A methionine on one of the target's loops was the landmark of this site, with a nanobody's framework side chains gathered around it. The target was PQQ-dependent glucose dehydrogenase, or possibly one domain of it. All structures described here, and all gains, losses and neutral effects, were computed estimates rather than measurements.

Target sequence: MLKYLPIAALSLFAAALTAAPASAQDAAAGAKLYASNCSACHGPDRAGMPGTFPALTDVNKRLDPKQIKEKIQKGGGLMPPFGQLSQKDVEDIAAFLKQ

Starting nanobody: QVQLQESGGGLVQAGGSLRLSCAASEHSSSIVIKGWFRQAPGKEREFVAAIKASDGSTYYADSVKGRFTISRDNAKRTQYLQMSSLKPEDTAVYYCAAFAIYYSSGYSPMLAYWGQGTQVTVSS

Folding the sequences together gives this model.
Amino acid sequence: MLKYLPIAALSLFAAALTAAPASAQDAAAGAKLYASNCSACHGPDRAGMPGTFPALTDVNKRLDPKQIKEKIQKGGGLMPPFGQLSQKDVEDIAAFLKQ
Amino acid sequence: QVQLQESGGGLVQAGGSLRLSCAASEHSSSIVIKGWFRQAPGKEREFVAAIKASDGSTYYADSVKGRFTISRDNAKRTQYLQMSSLKPEDTAVYYCAAFAIYYSSGYSPMLAYWGQGTQVTVSS
Repeated sequence: MLKYLPIAALSLFAAALTAAPASAQDAAAGAKLYASNCSACHGPDRAGMPGTFPALTDVNKRLDPKQIKEKIQKGGGLMPPFGQLSQKDVEDIAAFLKQ
Repeated sequence: QVQLQESGGGLVQAGGSLRLSCAASEHSSSIVIKGWFRQAPGKEREFVAAIKASDGSTYYADSVKGRFTISRDNAKRTQYLQMSSLKPEDTAVYYCAAFAIYYSSGYSPMLAYWGQGTQVTVSS
């Protein structure tokens, strides 16, 4: 009954606990945050409204991720600031907008 | 909750003036932007004018700058669009709008409210 005791198979699961960095962006969470915070003005398709609410389909070509985060947090012109969003929420929205 | 009702549309000759009104059913401190938009037949809805609730600053589409003026009367819960030097290309259904940011309760923290629209027709 006790002819072999292979222990080597359990050591392979120890590497599975290496988590991504704590600041990792989550574009799927960002999409949900976009729908509730941004789409009323910028549209569910990110197409905006001509003349005031700019399209966000190419925003990653115009602004880097830091600039996107600053725009969301501080607003500007007609865009209100979104100070109720955490830094993580803002990073997730920015990750969504890069797609 | 907030219902918007436009009035003051009609037929006007080119070069004429018209004042649109938009009454809100109730006051809401969550409204951050009040605005006017328009849609001509076969075209997408486009921006006309907006007023920022926090400081009263105003914004206009390039096509209406110098001819249209947005204003508000908070005591009457009413916003206005004064239109002057009207052109045939201003012919559209005009919509008032209000945009609100709500404290998160597990829903959409930002909502848009729209009126039903009022027809403006500018004849040549």

Residues are numbered sequentially along each chain, not by an antibody scheme. The methionine, M49, met the binder's F37, R45 and W114. The binder's CDR1 and CDR2 lay against a second target loop, from G77 to P80, while CDR3 reached from P80 and F82 to the helical residues S36, N37, A40 and C41. Each mutant was compared with the parent, meaning the best design up to that point.

S108K+M110I altered CDR3, where S108 grazed the target's S36, and M110 formed a backbone-to-backbone hydrogen bond with S36 while lying against N37, A40, C41 and P80. With these replacements introduced, binding was predicted to weaken greatly. No reliable pose emerged. Lysine adds length and charge, and isoleucine branches close to the backbone, so either could have disturbed the fit against the helix.

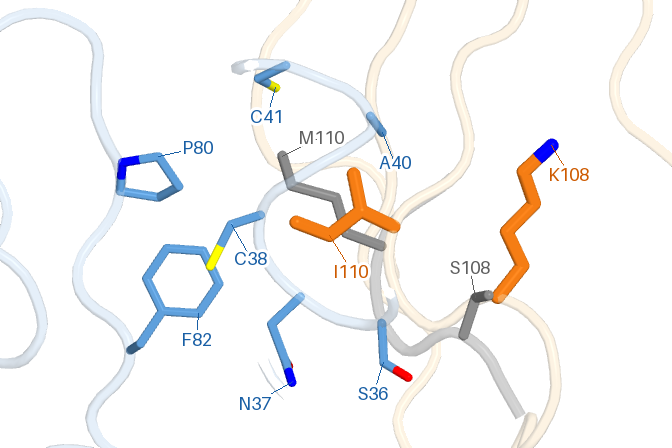
M110I and S108K near the target's S36, N37, A40 and P80, with old side chains in gray, new ones in orange and target residues in blue. In every panel, a dashed line is a polar contact in that particular model; a bond that most other predictions lack is treated as absent in the text.

A50G+M110L changed a CDR2 alanine that touched the target's L78, together with the same methionine against the helix. The pair was a predicted loss for binding, and the complex could not be modelled with confidence. Glycine gives up a methyl group and loosens the backbone, while leucine lacks methionine's slender reach. Either might have cost nonpolar contact.

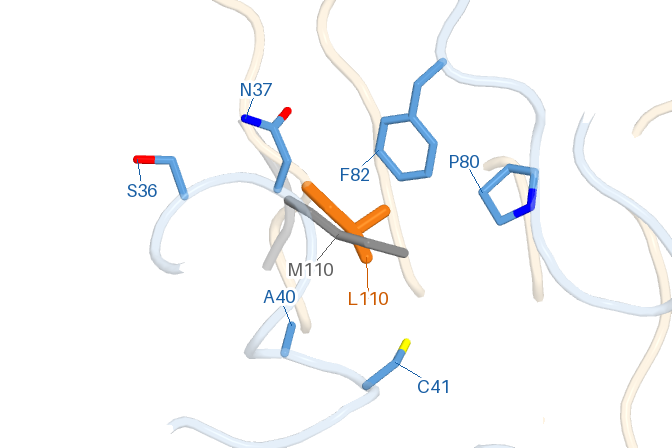
M110L beside the target's N37, A40, C41 and P80.

In I33A+S108T, the CDR1 isoleucine had rested on the target's L78, and the serine had only brushed S36. When the binder took on both, its modelled engagement was severely impaired, and its placement became uncertain. Alanine would leave L78 less covered, and threonine's extra methyl might crowd the CDR3 loop, but the two effects could not be separated.

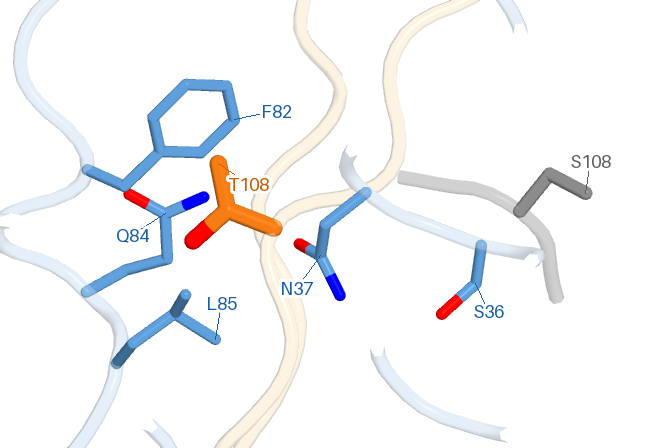
S108T near the target's S36, N37 and Q84, with the mutant laid onto the parent's pose.

A50R+K52N replaced the alanine on the target's L78 and a CDR2 lysine that hydrogen-bonded to the backbone of G77. Predicted affinity fell sharply, with no dependable pose to inspect. Arginine would put a bulky charge beside a leucine, and asparagine may have been too short to reach G77.

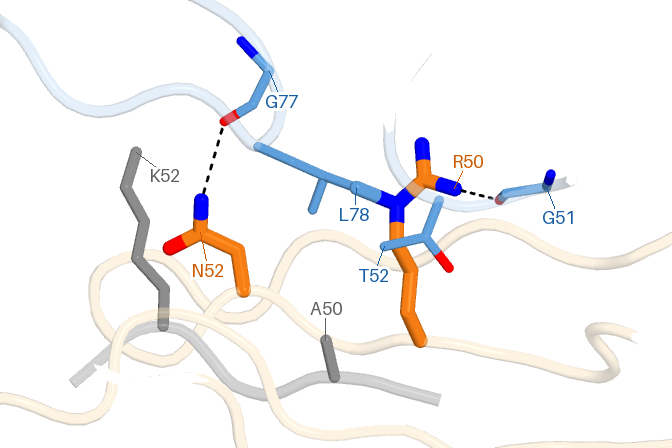
A50R and K52N beside the target's G77 and L78.

I101L+Y103I lay in CDR3, where I101 packed against the target's P80 and F82 and Y103 had no lasting contact. The expectation from the model was stronger binding, and this mutant became the parent. L101 kept both partners, and I103 now leaned on the target's Q84. A compact aliphatic group may have suited the methylenes of that glutamine, although the reshaping at 101 could also have contributed.

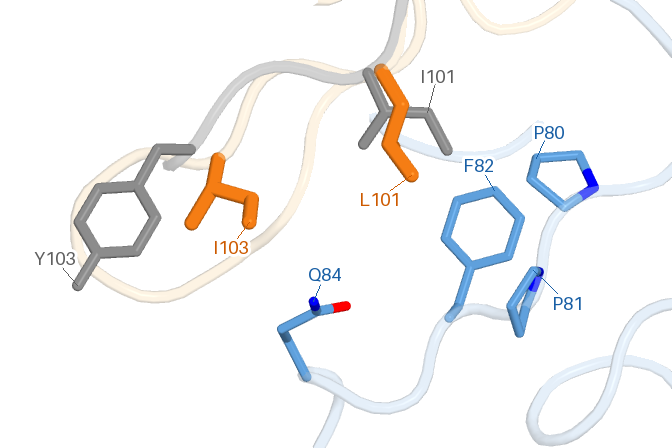
I101L and Y103I alongside the target's P80, F82 and Q84.

K52W+Y59R changed the lysine bonded to the target's G77 backbone and a CDR2 tyrosine lying over G77 and L78. For computed binding, the combination was harmful. The nanobody adopted a different pose, with W52 against L78 and P80, and R59 hydrogen-bonded to the backbone of G77 and M79 while touching M79 and P80. These new contacts apparently did not make up for leaving the earlier arrangement.

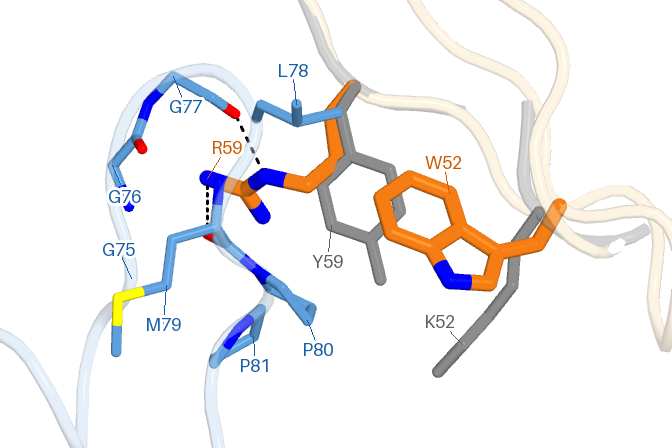
K52W and Y59R by the target's G77 to P80, with the parent laid onto the new pose.

Y107A+P109V removed a CDR3 tyrosine that rested on the target's S36 and a proline that by now only skimmed S36 and N37. Once both were introduced, binding was predicted to improve greatly, and the mutant was carried forward as the parent. A107 made no steady contact, V109 remained peripheral, and L101 lost touch with the target's P80. However, the intervening S108 gained hydrogen bonds to the target's N37 and Q84 and nestled against Q84. Removing a bulky ring and a backbone constraint plausibly let the loop settle and bring the serine to those amides.

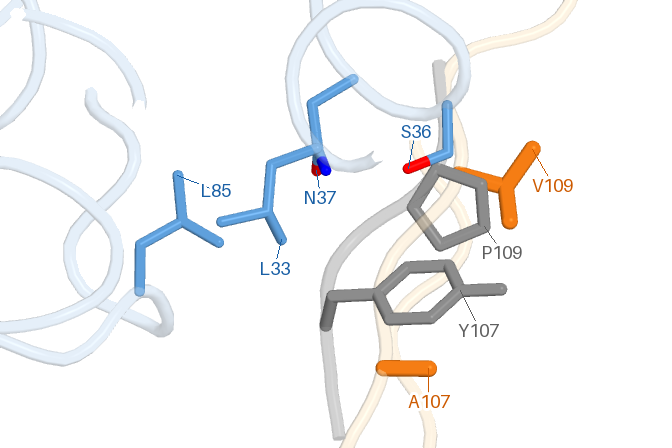
Y107A and P109V near the target's S36 and N37.

S108K+L111P affected that serine, now bonded to the target's N37 through both backbone and side chain and also to Q84, and a leucine that grazed A40. This was a heavy predicted loss for binding, leaving no trustworthy pose. Lysine could hardly reproduce the short reach of a hydroxyl, and proline might have distorted the backbone next to the binder's M110.

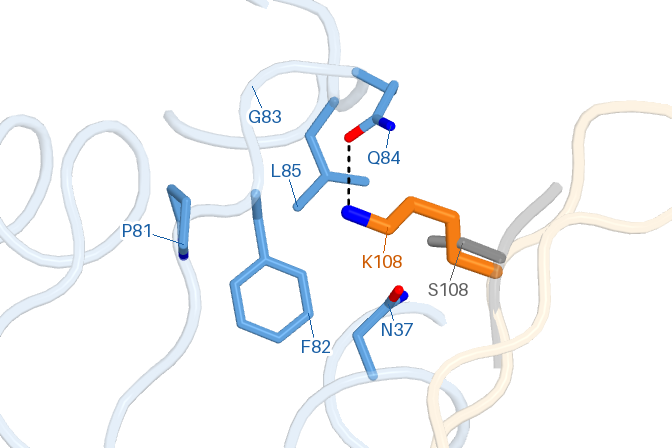
S108K among the target's N37, F82, Q84 and L85.

I51N+V109I involved two marginal residues, I51 in CDR2 just reaching the target's L78 and V109 just reaching S36 and N37. With both in place, modelled engagement was essentially preserved, and the parent was retained. The new residues stayed marginal, while the binder's K52 gained contact with L78 and its F99 with A40. Neither position seemed to press on the target enough for these replacements to matter, though opposing effects could have cancelled.

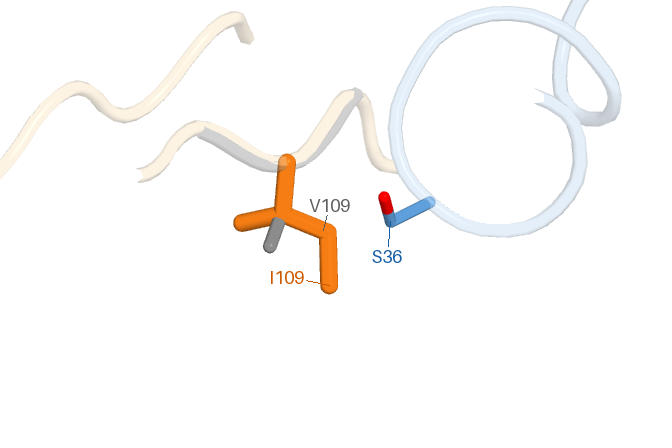
V109I next to the target's S36.

S108A+V109N removed the hydroxyl bridging the target's N37 and Q84 and made the lightly touching valine polar. Predicted affinity was much weaker. A108 kept the backbone hydrogen bond to N37 and touched the target's L85, but the side-chain bonds and the contact with Q84 were gone. N109 remained at the edge. The missing hydroxyl was the likeliest cause, although the asparagine could also have affected the loop.

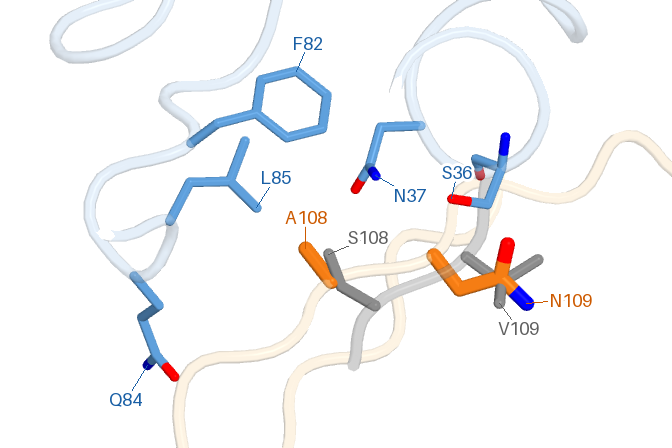
S108A and V109N near the target's S36, N37, Q84 and L85.

Y59W+F99L exchanged the tyrosine over the target's G77 and L78 and a CDR3 phenylalanine set against C41 and F53. The calculation suggested far weaker binding and gave no convincing pose. Tryptophan may have been too broad for its place on the loop, and leucine lacks the flat aromatic face that can fit against a sulfur and another ring.

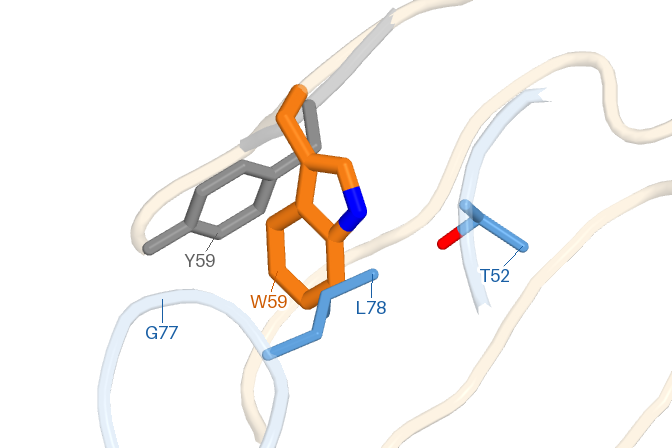
Y59W by the target's T52, G77 and L78, with the mutant laid onto the parent's pose.

L101V+S108T shortened the leucine on the target's F82 and added a methyl to the serine between N37 and Q84. For predicted binding, this was very harmful, and the pose was unresolved. Valine may have fallen short of F82. Threonine keeps a hydroxyl, but it had now appeared in two much poorer mutants, hinting that position 108 had little room for a branch.

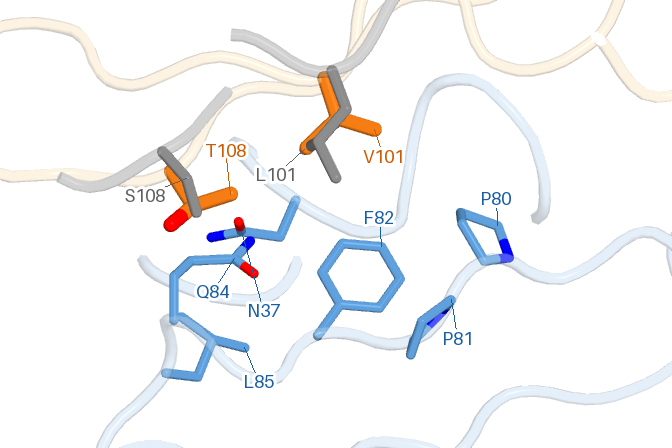
L101V and S108T near the target's N37, F82 and Q84, with the mutant laid onto the parent's pose.

M110I+L111I changed the methionine, which in this parent bonded to the target's S36 backbone and covered N37, A40 and P80, and the leucine at the edge of A40. On their introduction, binding was expected to weaken. I110 kept the backbone bond and the contacts with N37 and A40, but traded P80 for F82. The binder's L101 lost F82, its V109 moved against S36, and I111 had no stable partner. The branched residues may have shifted the loop, with isoleucine unable to span the distance from the helix to P80.

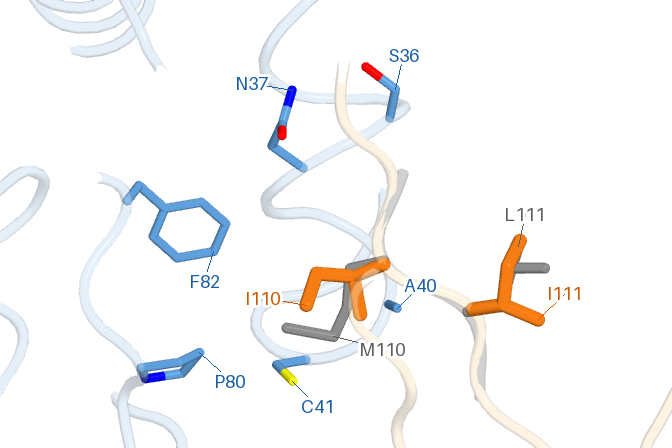
M110I and L111I near the target's N37, A40, P80 and F82.

V109P+L111D restored the original proline at a position skirting the target's S36 and N37, and put an acid in place of the leucine near A40. The result was a large computed loss for binding, without a credible pose. Proline may have reimposed an unfavorable loop shape, and aspartate may have removed nonpolar support within the binder.

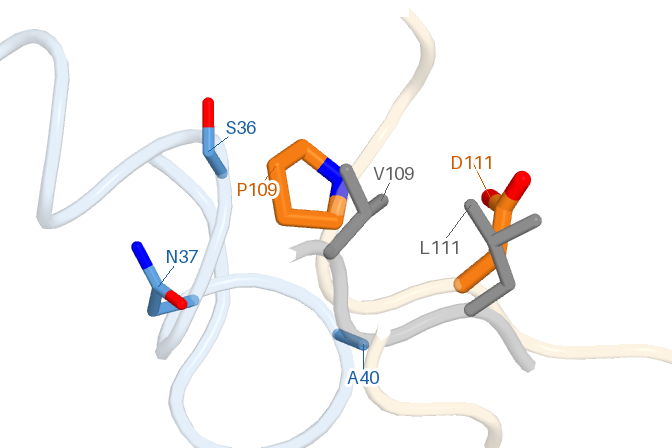
V109P and L111D near the target's S36, N37 and A40.

A50W+M110S enlarged the alanine on the target's L78 and shrank the methionine spanning N37, A40 and P80. When the binder took on this pair, its predicted engagement was badly impaired. The pose changed, placing W50 against the target's C41 and P80 and S110 against M49, without the backbone bond to S36. An oversized group at one point and lost packing at another probably made the earlier fit untenable.

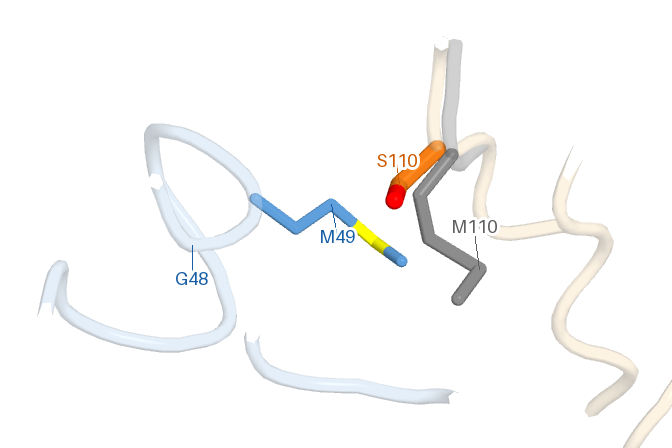
M110S by the target's G48 and M49, with the parent laid onto the new pose.

I103Y+L111E returned tyrosine to the position resting on the target's Q84 and placed glutamate where leucine had brushed A40. Modelled affinity declined. Y103 still touched Q84, E111 made no steady contact, and the binder's M110 gained F82. Meanwhile S108 lost both its hydrogen bond and its packing with Q84, suggesting that one of the replacements had disturbed the polar bridge.

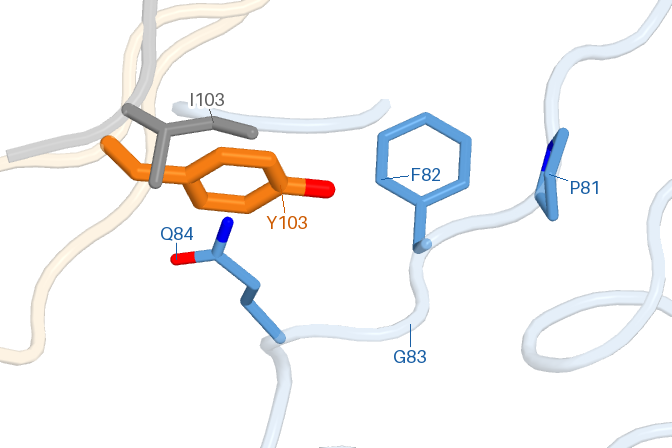
I103Y beside the target's P81, F82 and Q84.

I103Y+L111Y replaced the same two residues, the isoleucine on the target's Q84 and the leucine near A40, both with tyrosine. The prediction was again weaker binding. Y103 lay on Q84, Y111 had no persistent partner, and M110 again gained the target's F82. This time S108 kept its bonds, so a broken bridge could not account for both declines, and the contacts offered no clear explanation. The shared tyrosine at 103 and the loss of L111 were both possible causes.

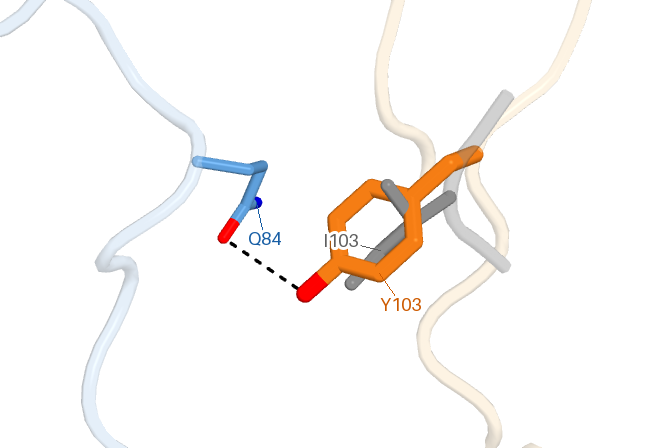
I103Y against the target's Q84.

The best design overall carried I101L+Y103I and Y107A+P109V. It was predicted to bind far better than the starting nanobody, and its interface was modelled with confidence.

Final nanobody: QVQLQESGGGLVQAGGSLRLSCAASEHSSSIVIKGWFRQAPGKEREFVAAIKASDGSTYYADSVKGRFTISRDNAKRTQYLQMSSLKPEDTAVYYCAAFALYISSGASVMLAYWGQGTQVTVSS

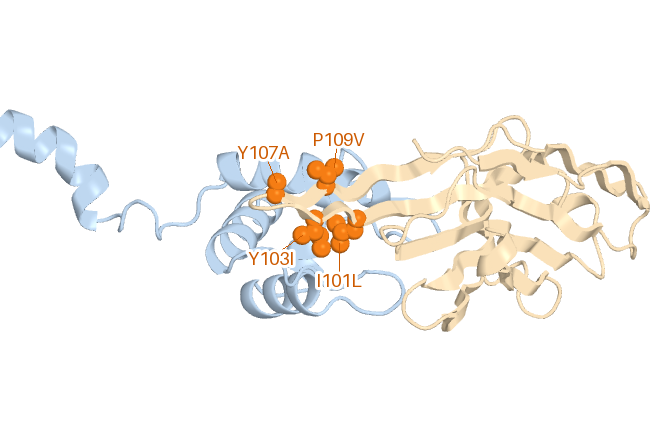
The whole final complex, with the target in pale blue, the binder in pale orange and the side chains that differ from the start as orange spheres.

The predictions favored a largely nonpolar interface with a few well-placed hydrogen bonds. In the binder's framework, F37, R45 and W114 surrounded the target's M49, and F47 lay on G51 and T52. These positions, like V32 on the target's P80, were never varied. Around the target's G77 and L78, the preferred binder had an aliphatic I33, a small A50, a long hydrogen-bond donor in K52 and an aromatic Y59.

In CDR3, the models favored phenylalanine at 99 for the target's C41 and F53, leucine at 101 for F82, and isoleucine at 103 for Q84. They also favored a small, unbranched hydroxyl at 108 to join the target's N37 and Q84, with alanine at 107 and valine or isoleucine at 109 beside it. Position 110 was best served by a flexible methionine reaching from the helix to P80, its backbone bonded to S36, and position 111 by leucine despite its slight contact.

Because replacements came in pairs, each individual preference remained an inference. On that basis, the predictions argued against bulk at 50 and 52, a charge, branch or missing hydroxyl at 108, shorter or branched residues at 110, and proline, acids or rings at 111.